Side-chain preferences of a minibinder against a Streptomyces Fic family toxin

A tyrosine, set in a helix just beyond a loop rich in aspartate and proline, is the landmark of this site on the toxin component of a Fic family toxin-antitoxin system from an unclassified Streptomyces. The binder is an 85-residue miniprotein that meets it with two helices. All structures and binding outcomes described here come from computation, not measurement.

Target sequence: MEPHIDVPWILEVAQAAGANDPAPDDYGVPVSAVARHRTELFEQPVYSGPYAKAAALVHTLGRCRWLERSNLAVAAATGVMYLEATGIAVKPTRDDAVALRDLLLDPTCTAAKIATLLRSWPTAS

Starting binder: MSLEELKERFVKNTKRMIRRMLRSIKKMKKKVKEAKKNGEDPTAAIINFILGLRTLKQFLRKRRKEYKKLEKLIKKKKKRKGKKN

Modelled complex:
Amino acid sequence: MEPHIDVPWILEVAQAAGANDPAPDDYGVPVSAVARHRTELFEQPVYSGPYAKAAALVHTLGRCRWLERSNLAVAAATGVMYLEATGIAVKPTRDDAVALRDLLLDPTCTAAKIATLLRSWPTAS
Amino acid sequence: MSLEELKERFVKNTKRMIRRMLRSIKKMKKKVKEAKKNGEDPTAAIINFILGLRTLKQFLRKRRKEYKKLEKLIKKKKKRKGKKN
């Protein structure tokens, strides 16, 4: 069962994960992230499954600057919080978090590459 | 943590979020004024201002619904403790 993610939900994540309560500079970015992760073509999800949907959120929020600060941290936290909301309790190591940050800074970053990385993260049972 | 403590944290977090969004919206309004003052097209700034206001309305609607649920839980707990002997 998919959780309902909206812009206020992303702002709650930003409040929790952002340094010194970063304010949005561009509301179009989280609006787009929400729309992207739930996109369907011919009644089929473009991003199928929780990891692909989480990756779509992380990709958009991490590569399109929209907060005063902490954009990468908020993007990563959104991925974690989304997976947890779907029932997947990920436990990334420090190296896993660094790998995601490095991927987001890489010009070749794609949502598919992020999804692969998220799938590699250890989970709690 | 008690339900009353959860309610207090919920209100505090809601107020913090409202202040943050209002600060963001105020910045966008300032950008609209600056664009007009400089003879620039303010359209992008106006659209972002509108999206900010829509987001604030949506946030408030969600928080009102969640607050109602929390108040029902507190009433239910008080009802169990306050049952007539």

The tyrosine is target Y27. The binder's first helix runs past target L11, E12 and Q15 and along the D21 to D25 loop, while its second helix covers Y27, D26 and P8. Each round alters the current lead, initially the starting binder, and is judged against it.

The first round, R16->E in the first helix, ranks worse. Binder R16 forms a salt bridge with target D21, whereas the glutamate only grazes D21 and Q15, and binder M17 loses touch with target E12. Replacing an attraction with a like charge beside the acidic loop is the likely cost.

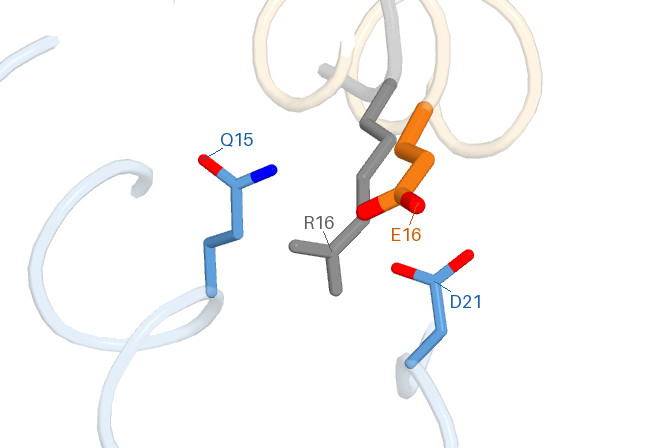
R16->E beside target Q15 and D21, with the old side chain in gray, the new one in orange and target residues in blue. Here and below, any dashes link polar atoms that lie close in one sampled model; some don't hold up in repeat predictions, and the text doesn't count them.

With R23->L, further along that helix, the ranking stays about level and the change is not kept. The arginine hydrogen-bonds to the backbone of target D21 and pairs with E68; the leucine makes no lasting contact. Binder R20 takes over both interactions, letting go of target Q15 and P22, which may explain why the loss is tolerated.

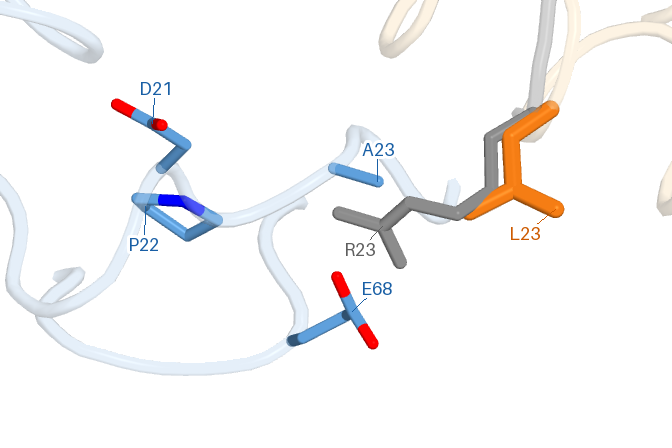
R23->L near target D21, P22, A23 and E68.

K62->Y, in the second helix, is expected to reduce affinity. The lysine lies against target D6 and P8 and forms a salt bridge with D6, while the tyrosine rests on E12 instead. Binder M17, R20 and R23 also lose contacts. A neutral ring seems a poor substitute for a flexible cation that can reach the aspartate.

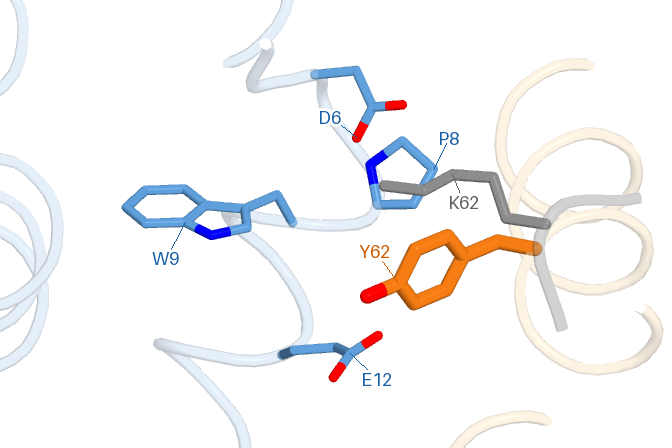
K62->Y among target D6, P8, W9 and E12.

The pair M17->Q/L51->I ranks far worse. In the lead, binder M17 spreads over target L11, E12 and Q15, and binder L51 leans on Y27; the variant cannot be placed on the target with confidence. Added polarity at 17 or altered branching at 51 could each disturb packing, and this round cannot separate them.

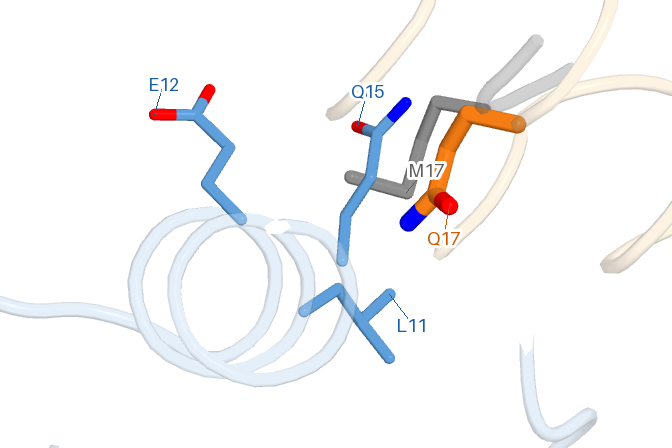
M17->Q with target L11, E12 and Q15.

Predicted affinity increases with M21->I, and this variant becomes the current lead. Both side chains pack against target L11. Nearby, binder R16 gains contact with Q15, binder S24 trades its hydrogen bond to the P24 backbone for packing, and binder T55 leaves V7. The stiffer isoleucine may fit L11 more snugly, although the contacts offer no clear explanation.

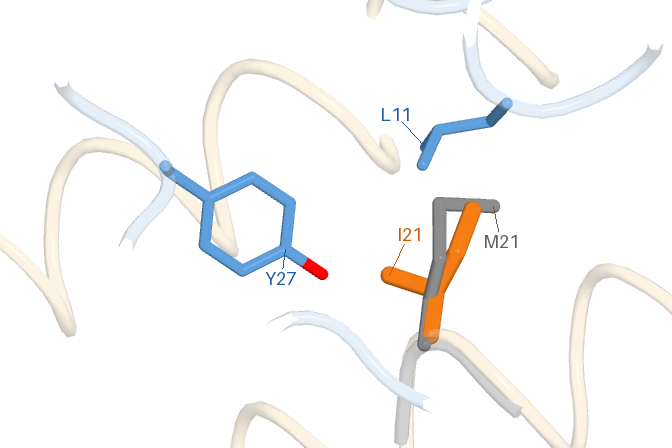
M21->I beside target L11 and Y27.

On the new lead, M17->L is expected to hurt. Leucine keeps the methionine's contacts with target L11 and E12 but not with Q15, and binder T55 regains V7. In these surroundings, the shorter side chain apparently covers the target helix less well.

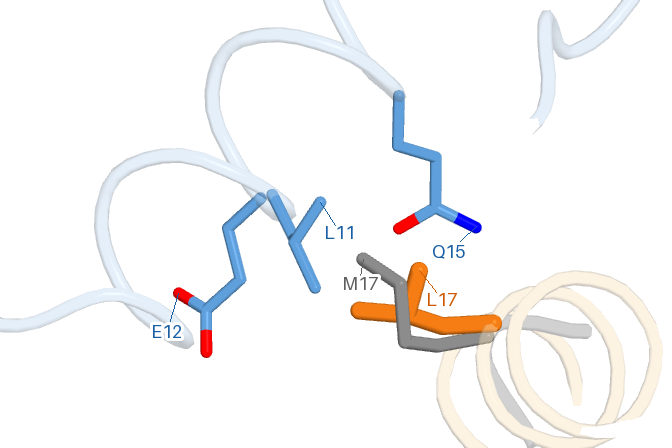
M17->L against target L11, E12 and Q15.

N13->L/Q58->N brings a large decrease in predicted affinity. Binder N13 only skims target Q15, whereas the leucine packs against it, with a backbone hydrogen bond as well. In the second helix, shortening Q58 to asparagine nearly removes its contact with target P8. Binder R16 also stops packing against Q15, and K62 against D6. Looser coverage around P8 is a plausible cause, but neither change is tested alone.

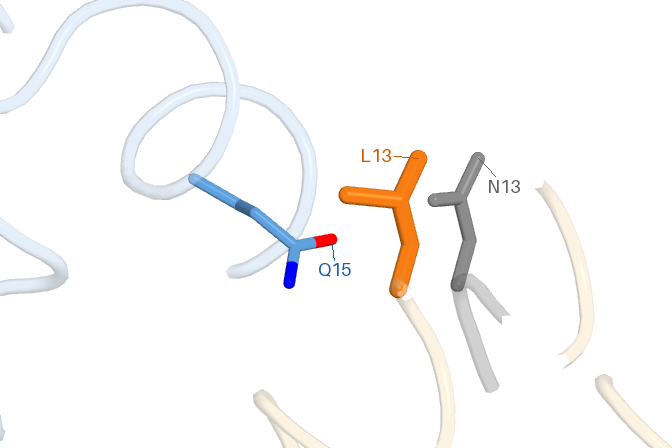
N13->L next to target Q15.

M28->K, in the first helix, ranks far worse. The methionine packs against target D25, and with lysine the model finds no reliable binding arrangement. A positive charge might seem suited to an aspartate, but the result suggests that this position needs nonpolar packing instead.

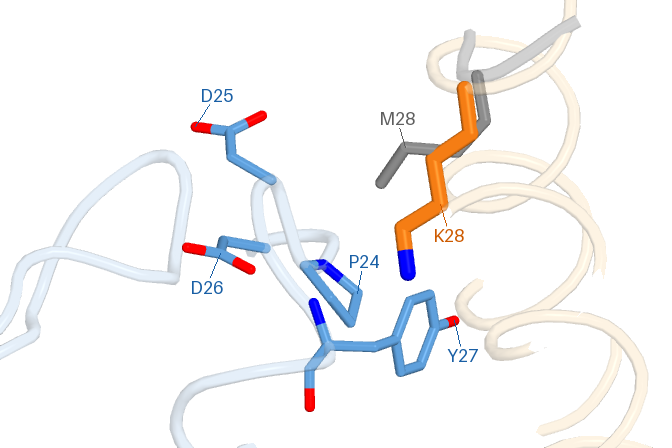
M28->K, laid onto the earlier design's pose, near target P24, D25, D26 and Y27.

The combination M17->L/R20->M is expected to enhance affinity, and both changes pass into the current lead. Binder R20 contacts target A14, Q15 and D21 through A23, with hydrogen bonds to Q15 and the P22 backbone. Methionine gives up those bonds, keeps packing against Q15, D21 and P22, and reaches L11. Binder L17 now lies on E12 and Q15, while binder R16 leaves Q15 and R23 sits near the like-charged target R69. Since M17->L alone hurts, the gain points to R20->M, at least alongside L17. Methionine probably supplies a nonpolar bridge between L11 and the loop.

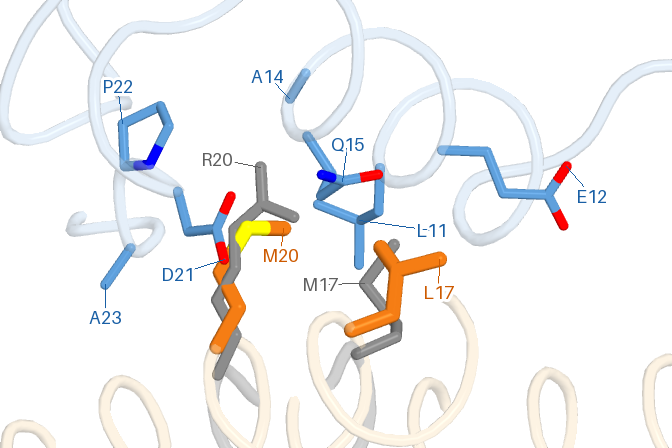
R20->M and M17->L with target L11, E12, A14, Q15, D21, P22 and A23.

Predicted affinity falls sharply with M28->Q/T55->V. In the current lead, binder M28 packs against target D25 and Y27; glutamine replaces this with a hydrogen bond to the D25 backbone. Valine at 55, in the second helix, keeps the threonine's contact with Y27 and adds V7. Binder S24 regains its bond to the P24 backbone, but binder N48 loses its hold on D26, and F59 on P8. Either change could contribute to the decline.

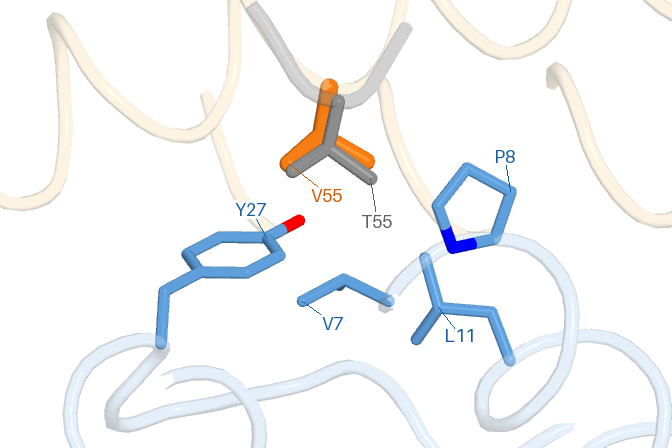
T55->V among target V7, P8, L11 and Y27.

M28->Q/R80->T ranks worse. Position 80, late in the second helix, has no stable target contact with either side chain. The glutamine again swaps packing for a bond to the D25 backbone, and binder N48 loses its hydrogen bond to target D26, making position 28 the likelier cause.

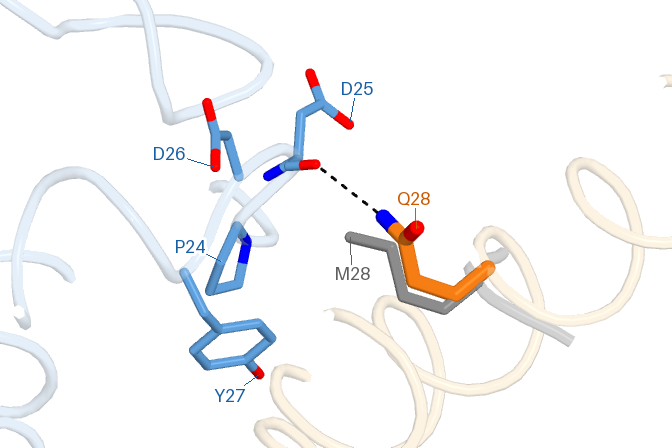
M28->Q beside target P24, D25, D26 and Y27.

D41->N leaves predicted affinity essentially unchanged, so the lead stands. Neither residue engages the target from this binder loop, and removing the charge appears to matter little.

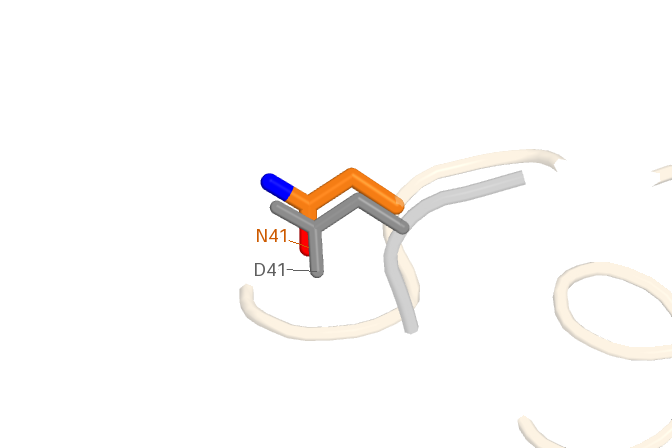
D41->N, with no target residue close enough to be drawn.

M28->Q/K77->Y is expected to hurt. Neither lysine nor tyrosine at 77, in the second helix, holds a target contact. Q28 bonds to the D25 backbone without packing on Y27, and binder N48 comes away from target D26, repeating the earlier pattern.

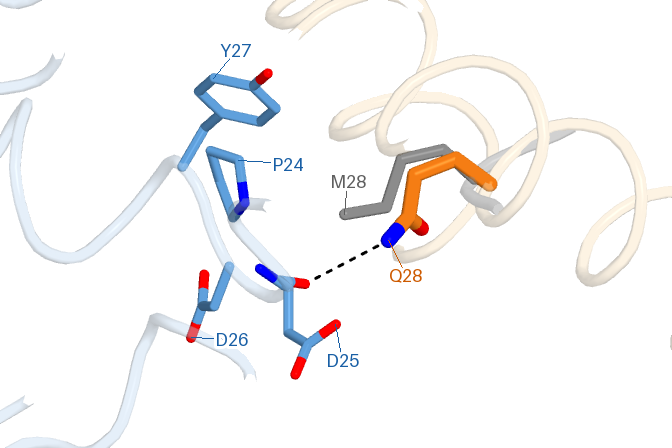
M28->Q with target P24, D25, D26 and Y27 around it.

For M28->Q/R63->K, predicted affinity decreases. Lysine at 63, in the second helix, preserves the arginine's salt bridge with target E12, and binder L17 and F59 gain contact with L11 and E12, respectively. These additions evidently do not offset the familiar losses, as Q28 leaves target Y27 and binder N48 leaves D26.

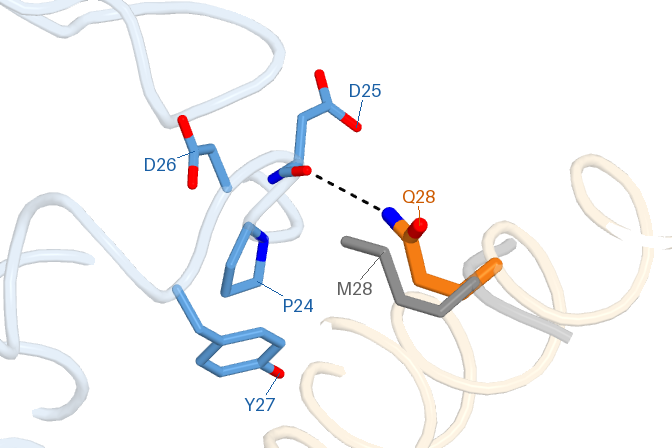
M28->Q near target P24, D25, D26 and Y27.

T55->R/K62->M ranks far worse. In the lead, binder T55 touches target Y27, and K62 pairs with D6 while lying on P8; the variant yields no trustworthy complex. Arginine may be too bulky beside the tyrosine, and methionine cannot form the salt bridge, but their shares of the loss are unknown.

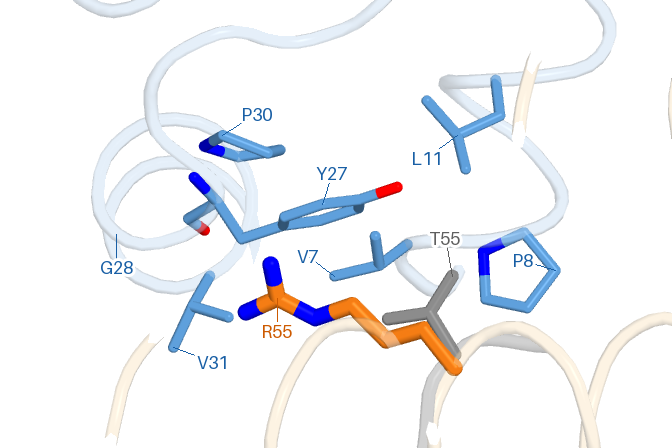
T55->R, laid onto the earlier design's pose, among target V7, P8, L11, Y27, G28, P30 and V31.

M28->Q on its own is expected to reduce affinity. Bonds from binder Q28 and S24 to the backbone of target D25 and P24 come at the price of methionine's packing and the N48 hydrogen bond to D26. This change is therefore enough to account for the declines seen with R80->T, K77->Y and R63->K, and the steeper fall with T55->V suggests an added cost from valine.

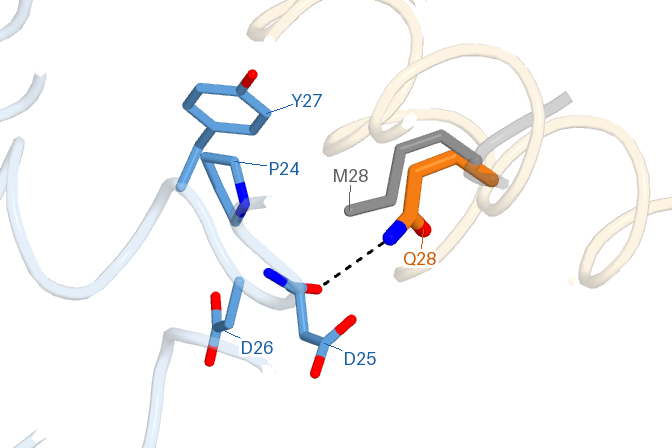
M28->Q alone, next to target P24, D25, D26 and Y27.

The best design overall carries M17->L/R20->M/M21->I. It ranks far better than the starting binder, and its interface is predicted with confidence.

Final binder: MSLEELKERFVKNTKRLIRMILRSIKKMKKKVKEAKKNGEDPTAAIINFILGLRTLKQFLRKRRKEYKKLEKLIKKKKKRKGKKN

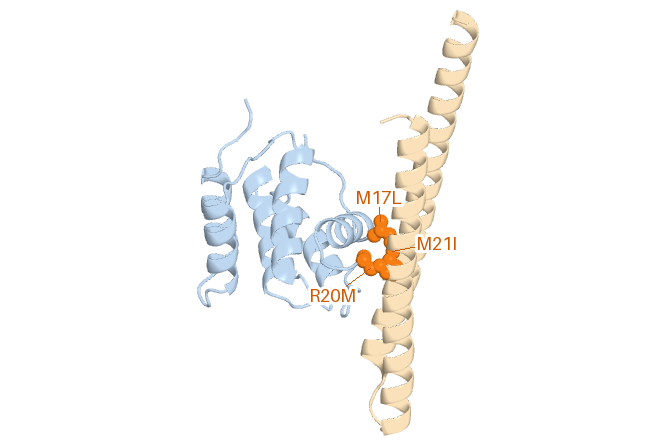
The whole final complex, with the target in pale blue, the binder in pale orange and side chains that differ from the start as orange spheres.

For this target, the predictions favor a nonpolar center bordered by positive charge. Binder I21 and M20 cover target L11, with L17 alongside on E12 and Q15, though leucine there is favored only together with M20. Around target Y27, the model prefers methionine at binder position 28 and retains L51 and T55, with S24 and N48 supplying hydrogen bonds. Binder Q58 and F59 cover target P8.

At the edges, the predictions favor binder R16 facing target D21 and K62 facing D6. Binder K27 pairs with D25 and E68, and R63 with E12, while R23 appears replaceable when R20 is present to stand in. The changes to avoid are an acid at 16, lysine or glutamine at 28, and tyrosine at 62. Polarity at 17, isoleucine at 51, leucine at 13, a shorter residue at 58, and valine or arginine at 55 also warrant caution, although these are tested only in pairs.